A nanobody against bacterial glyceraldehyde-3-phosphate dehydrogenase

The starting design is a 122-residue nanobody set against a portion of this glycolytic enzyme. All structures and outcomes here come from a structural model and remain unverified predictions. Residues are numbered sequentially along each chain, not by an antibody scheme.

Target sequence: MVKVGINGFGRIGRNVLRAALGNQDIQIVAINDLTDSKTLAHLLKYDSLLGKLDADVTAGEGQLVVDGKPITVFSERDPANIPWRQSEVDIVIEATGFFTDRDKSGSTHP

Starting nanobody: QVQLQESGGGLVQAGGSLRLSCAVSGSTSNILLVDWYRQAPGKQRELVASLFLRRFTNYADSVKGRFTITRDNAKNTVYLQMNSLKPEDTAVYYCHALRFSIGGGAPGEEYWGQGTQVTVSS

A model of the two together, with the target as the first chain:
Amino acid sequence: MVKVGINGFGRIGRNVLRAALGNQDIQIVAINDLTDSKTLAHLLKYDSLLGKLDADVTAGEGQLVVDGKPITVFSERDPANIPWRQSEVDIVIEATGFFTDRDKSGSTHP
Amino acid sequence: QVQLQESGGGLVQAGGSLRLSCAVSGSTSNILLVDWYRQAPGKQRELVASLFLRRFTNYADSVKGRFTITRDNAKNTVYLQMNSLKPEDTAVYYCHALRFSIGGGAPGEEYWGQGTQVTVSS
């Protein structure tokens, strides 16, 4: 079981979670985003392009619960302060969505 | 910049097979998620199959046992083998890819292909 942390829970981070959901070899155990857990739960559940997630999603204090599995929600502005070890994270995925204009200009479909 | 080009769609009889290809070109470093979505008319897009970190596969319940996602690293191409096709598999199939880094680095990016039509007739 590889325990994964996601820094940034925008579209990219949420897509990573959607792709990993239900996998037996990996588990998303923590995310870091400055947005509150209730708002993150809503954004994960409902995607304007990808539709409603086929999973139970609820927000708790400092966490999301997806299909009964808790995901710790950190809210650190400085990446050096994110306490990934508290959730036993093995790898961290960098999914913050800051792009240069050049990087964006031909990269996405619509 | 990354470009995704799907191919392999078409018309097939129920029970038949197709193989979709998604050729990934351009600056392909750290393209660590490639998956297939589909969208039938009047429906929202749904995840069909994913290949995460170039090794972990996941499938929608509706396609498990019938569809297989694989990768040819030499060609930077991801395939969706679709067997035992049903009329309800009729949709536009989209290749989708994410760039992200492990342990820190550049911001992530998201890419979509143009889509390829799959039509399954009874």

The nanobody's CDR2 and CDR3 loops cover a target helix running through Ile12, Asn15, Val16 and Ala19, along with the neighboring strands. Its Phe52 and Phe100 both rest on target Val16 and Ile93. CDR3 also makes backbone hydrogen bonds to target Val92, Glu94 and Thr96, while the framework leans on the target loop carrying Leu49 and Leu50. Each variant is built from, and compared with, the best design so far, called the working design. Substitutions are always in the nanobody.

The first variant changes Ser50 to Ala and Phe56 to Leu. Ser50 hydrogen-bonds to the backbone of target Ala19, and Phe56 lies against target Asp25 and Ile26. The pair is predicted to destabilize the complex greatly, leaving no reliable pose. Losing the hydroxyl, the broad aromatic face or both could be responsible.

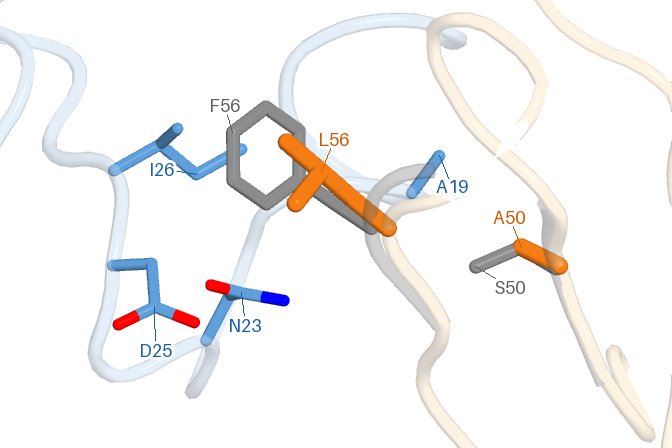
Ser50 to Ala and Phe56 to Leu near target Ala19, Asp25 and Ile26, with old side chains gray, new ones orange and target residues blue. Here and below, any dashes link polar atoms that lie close in one sampled model; the text counts only contacts that most of the models share.

Next comes Glu109 to Gly, at a CDR3 residue that only grazes target Ile12. This variant may well bind far less tightly than the working design, and the model cannot place it with confidence. So faint a contact does not explain this, but glycine may make the loop too flexible.

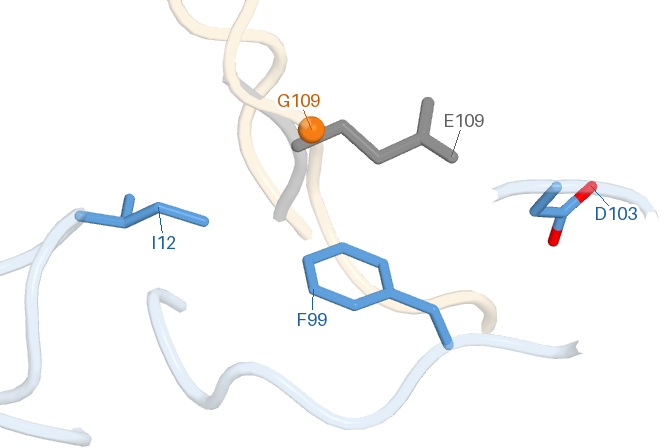
Glu109 to Gly near target Ile12 and Phe99.

Ser101 to Met is paired with Gly108 to Ala. The original residues make backbone hydrogen bonds to target Glu94 and Thr96, respectively. Predicted affinity turns out about the same, so the working design stays. Met101 keeps its bond, which needs no particular side chain. Ala108 trades its bond for packing on target Ile12 and Ala95, and framework Arg45 leaves target Leu49, so gains and losses may cancel.

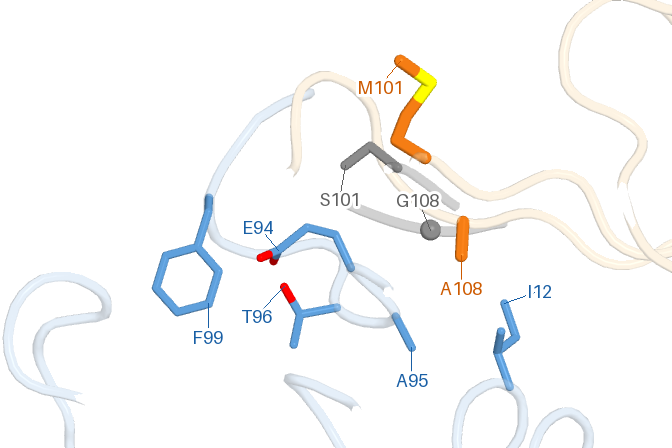
Ser101 to Met and Gly108 to Ala with target Ile12, Glu94, Ala95 and Thr96.

Phe100 to Leu alters a side chain resting on target Val16 and Ile93. The substitution stabilizes the modelled complex and is carried forward. Leu100 keeps both partners, although the nanobody's Ile102 and Pro107 lose their packing on target Ile91 and Phe99. The contacts alone do not account for the gain, but a smaller aliphatic group may fit this greasy patch more comfortably than a ring.

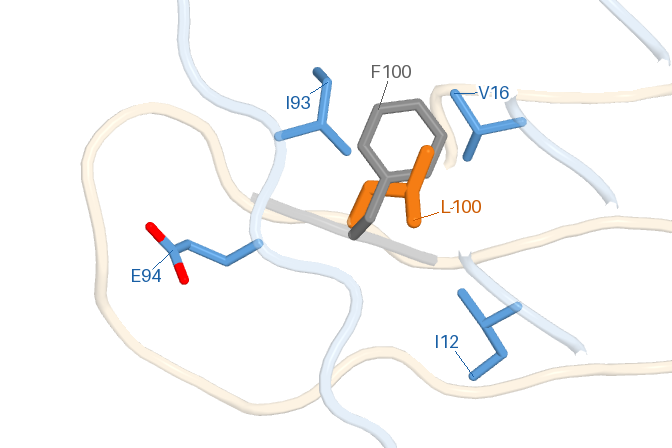
Phe100 to Leu beside target Val16 and Ile93.

Leu98, which sits against target Ile12, is then changed to Tyr. The variant is expected to bind less tightly than the working design. Tyr98 keeps that contact, reaches target Ala95 and hydrogen-bonds to the backbone of target Gly97, but the whole nanobody shifts. Other contacts form, while its Leu33, Gln44 and Arg45 lose theirs with target Ala19, Gly51 and Leu49. The larger ring seems to win local contacts at the expense of the overall fit.

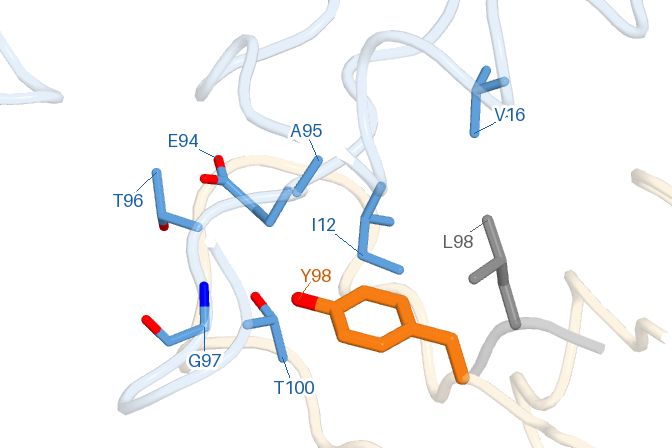
Leu98 to Tyr with target Ile12, Ala95 and Gly97.

Another variant combines Ile102 to Leu with Pro107 to Arg. Ile102 brushes the target strand from Ile91 to Ile93, and Pro107 packs against target Gly97 and Phe98. Computed affinity falls sharply, and no dependable pose emerges. Replacing a rigid proline with a long, charged residue could unsettle CDR3, though the change at 102 may also contribute.

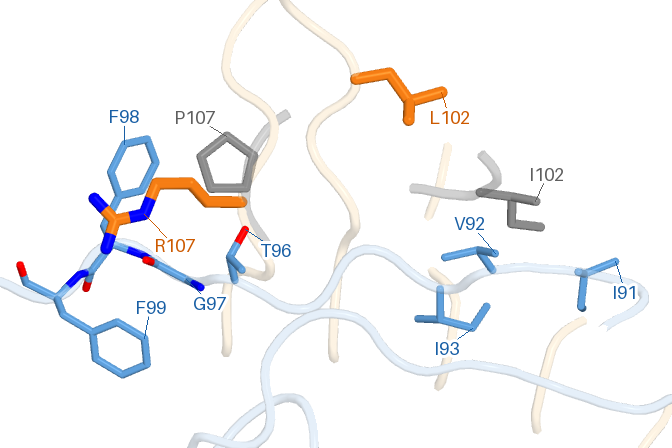
Ile102 to Leu and Pro107 to Arg near target Ile91, Ile93, Gly97 and Phe98.

Phe56 to Arg is tried together with Gly108 to Tyr. Phe56 covers target Asp25 and Ile26, and Gly108 bonds to the backbone of target Thr96. In the model, the pair severely destabilizes the complex, and the nanobody finds no settled position. Arginine may be a poor cover for the isoleucine despite the acid nearby, or tyrosine may be too bulky where the backbones meet.

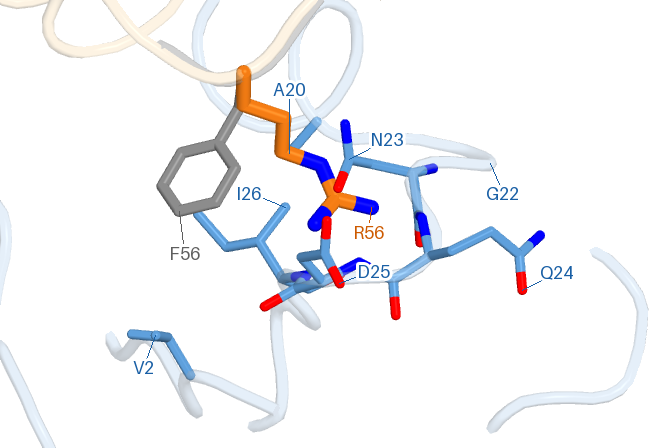
Phe56 to Arg near target Asp25 and Ile26.

Gly104 to Val is then combined with Gly108 to Ala. Gly104 barely reaches target Glu94, while Gly108 holds the backbone bond to target Thr96. This variant is predicted to bind more tightly and becomes the working design. Ala108 packs on target Ile12 and Ala95, this time keeping the bond, and Val104 makes no lasting contact. Elsewhere, nanobody Asp35 gains a hydrogen bond to target Asn15, while bonds to target Ala19 are lost. The methyl group may fill a small gap, and replacing two glycines may stiffen the loop, but neither substitution is tested alone.

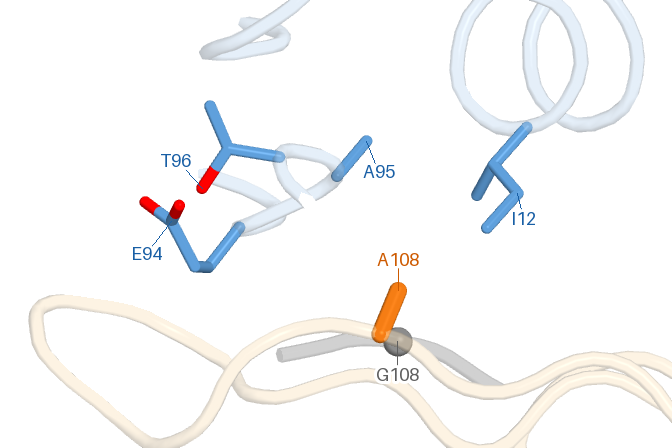
Gly108 to Ala with target Ile12, Ala95 and Thr96.

Phe52 to Trp comes with Leu98 to Met. Phe52 sits among target Val16, Ala20, Ile26 and Ile93, and Leu98 touches target Ile12 and Asn15. Modelled affinity turns out much lower. Trp52 reaches target Ala19 and Ile28 but leaves Ile93, and Met98 adds target Val16. Meanwhile, the nanobody's Leu33, Asp35 and Tyr37 all lose hold of target Asn15. Either new side chain might disturb how the nanobody sits on the helix.

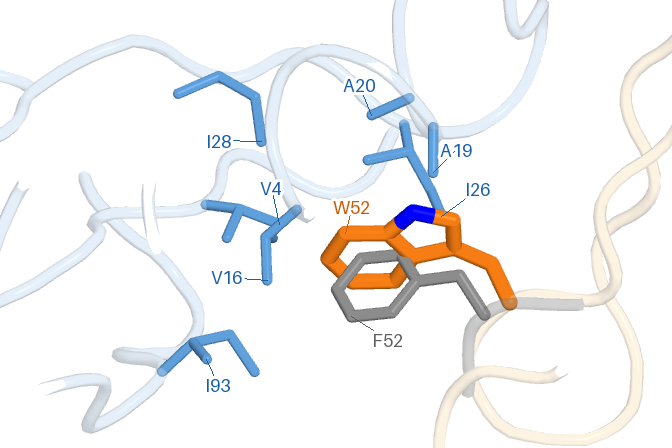
Phe52 to Trp among target Val16, Ala19, Ile26, Ile28 and Ile93.

The next pair is Pro107 to Ser and Glu110 to Ile. Here Pro107 lightly touches target Thr96 and Gly97, and Glu110 skims target Arg11, Leu49 and Phe99. Together they are predicted to destabilize the complex badly, with no trustworthy pose. Possible causes are the lost proline ring and the removal of a negative charge beside target Arg11.

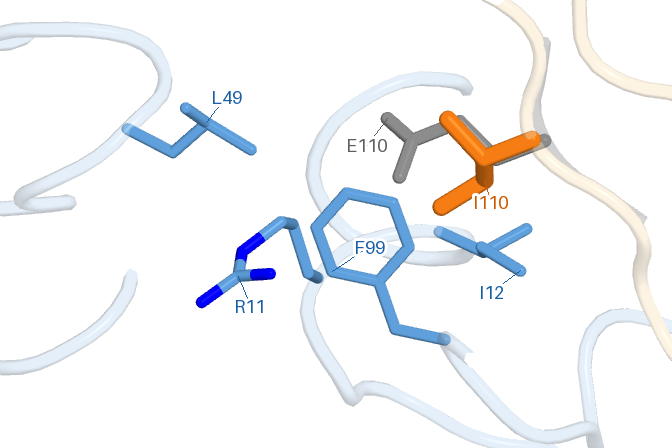
Glu110 to Ile near target Arg11, Leu49 and Phe99.

Phe52 to Leu revisits the side chain surrounded by target Val16, Ala20, Ile26 and Ile93. Taken alone, it may well tighten binding, and it joins the working design. Leu52 touches only Val16 and Ala20 of these, and nanobody Phe56 gains target Val2, while several contacts with target Asn15 disappear. As at position 100, a compact aliphatic residue may simply fit better, even with fewer contacts.

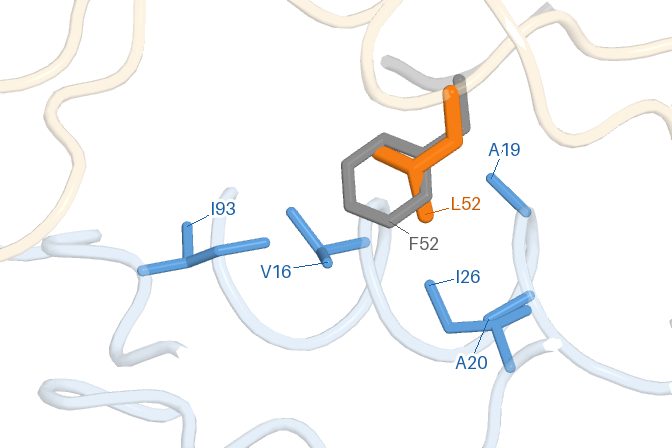
Phe52 to Leu with target Val16, Ala20, Ile26 and Ile93.

Asn58, which hydrogen-bonds to the backbone of target Leu21, is changed to Tyr. Predicted affinity drops steeply, and the pose becomes uncertain. A short amide suits the exposed backbone at the end of the target helix, whereas tyrosine probably cannot make the same bond in the same space.

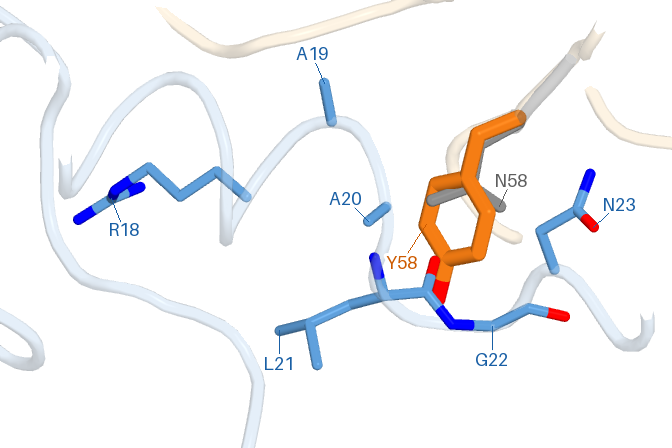
Asn58 to Tyr near target Ala19, Leu21 and Asn23.

Pro107 to Asn replaces a ring now resting on target Phe98. It strongly destabilizes the computed complex, which has no convincing pose. This substitution isolates position 107 and agrees with the arginine and serine variants. Proline probably both shapes the loop and offers a nonpolar surface to the target.

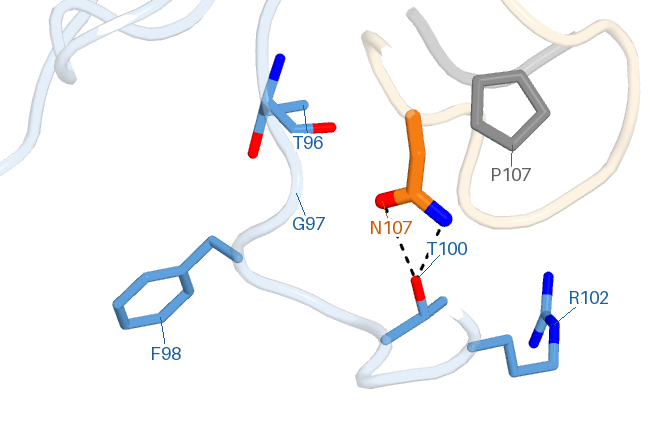
Pro107 to Asn near target Gly97 and Phe98.

Gly103 to Ile is paired with Gly105 to Ala. Gly103 makes a backbone hydrogen bond to target Val92, while Gly105 has no consistent partner. The variant is expected to bind far less tightly. Ile103 loses the bond, Ala105 only grazes target Glu94, and nanobody Pro107 comes off target Phe98. The loop may need glycine's conformational freedom at one or both positions to lie along the target strand.

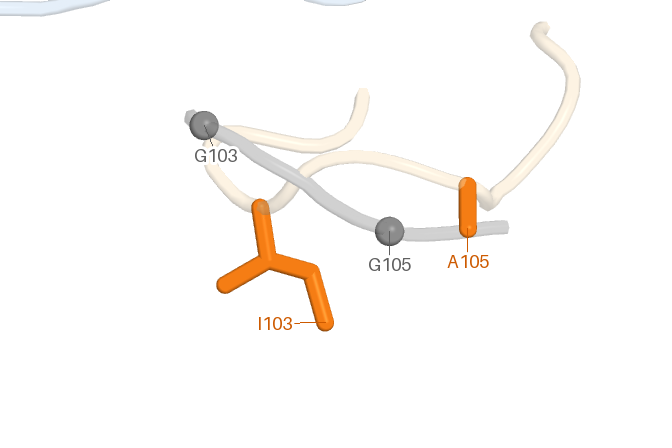
Gly103 to Ile and Gly105 to Ala, with no target residue close enough to be drawn.

Leu100 to Ile is combined with Glu109 to Ala. Leu100 lies on target Val16 and Ile93, and Glu109 just brushes target Ile12. Computed affinity turns out higher, and both substitutions are kept. Their own partners are unchanged, but the nanobody's Leu53 now packs on target Ile93, Asn58 bonds to the backbone of target Ala19, and Pro107 meets target Phe99. Either substitution may help the loops settle. Since alanine is tolerated at 109, the earlier glycine result more likely reflects flexibility than lost charge.

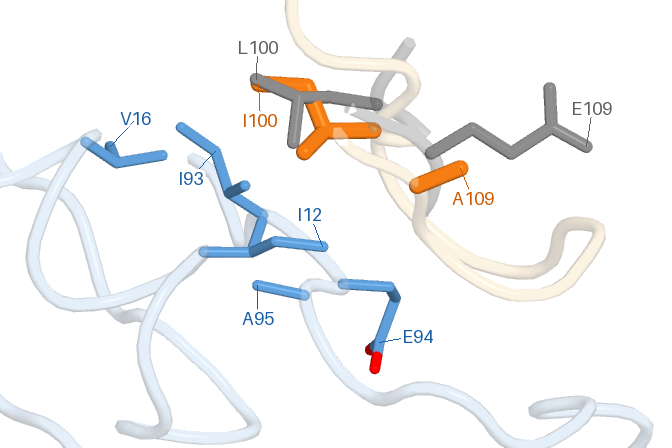
Leu100 to Ile and Glu109 to Ala with target Ile12, Val16 and Ile93.

Leu98 to Gln puts a polar side chain where leucine contacts target Ile12. The predicted stability of the complex is essentially unchanged, and leucine stays. Gln98 still packs on target Ile12 and adds hydrogen bonds to its backbone and to target Asn15. These may just repay the cost of taking an amide out of water.

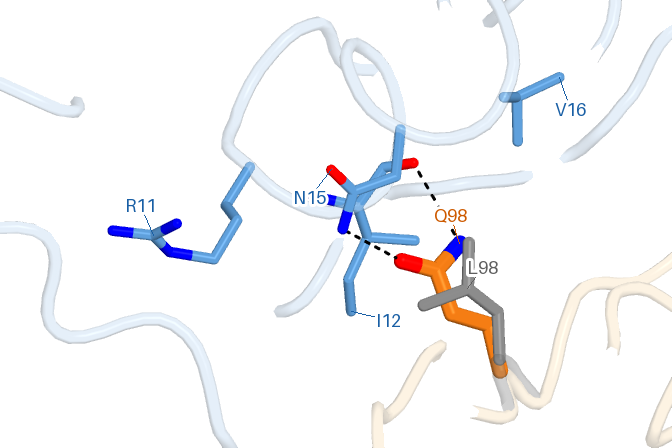
Leu98 to Gln with target Ile12 and Asn15.

The best design overall carries Phe52 to Leu, Phe100 to Ile, Gly104 to Val, Gly108 to Ala and Glu109 to Ala. It is predicted to bind far better than the starting design, with a confidently modelled interface.

Final nanobody: QVQLQESGGGLVQAGGSLRLSCAVSGSTSNILLVDWYRQAPGKQRELVASLLLRRFTNYADSVKGRFTITRDNAKNTVYLQMNSLKPEDTAVYYCHALRISIGVGAPAAEYWGQGTQVTVSS

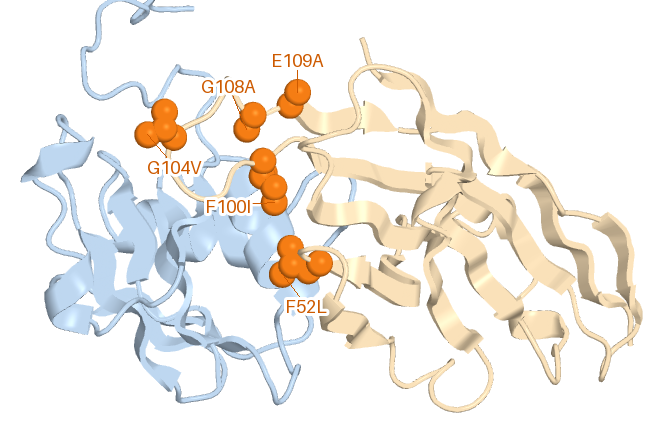
The final complex, with the target pale blue, the nanobody pale orange and side chains that differ from the start as orange spheres.

For this target, the predictions favor medium-sized aliphatic side chains at nanobody positions 52 and 100, covering target Val16, Ala20 and Ile93. Position 98 accepts leucine or glutamine against target Ile12. They also favor a CDR3 that keeps its backbone bonds to target Val92, Glu94 and Thr96, with proline at 107 and a small residue at 108. The best design's Gly103, Gly105, Val104 and Ala109 are worth keeping, though each was judged alongside another change.

Around this core, the favored design keeps Asn58 and Ser50 bonded to the target backbone, Phe56 over target Ile26, Glu110 paired with target Arg11, and framework Tyr37, Arg45 and Trp112 on target Leu49 and Leu50. Of these, only Asn58 is tested alone. The predictions argue against tyrosine at 58 or 98, glycine at 109 and polar replacements for Pro107, and more tentatively against large rings at 52 or 108. On this surface, a side chain that fits appears to matter more than one that adds contacts.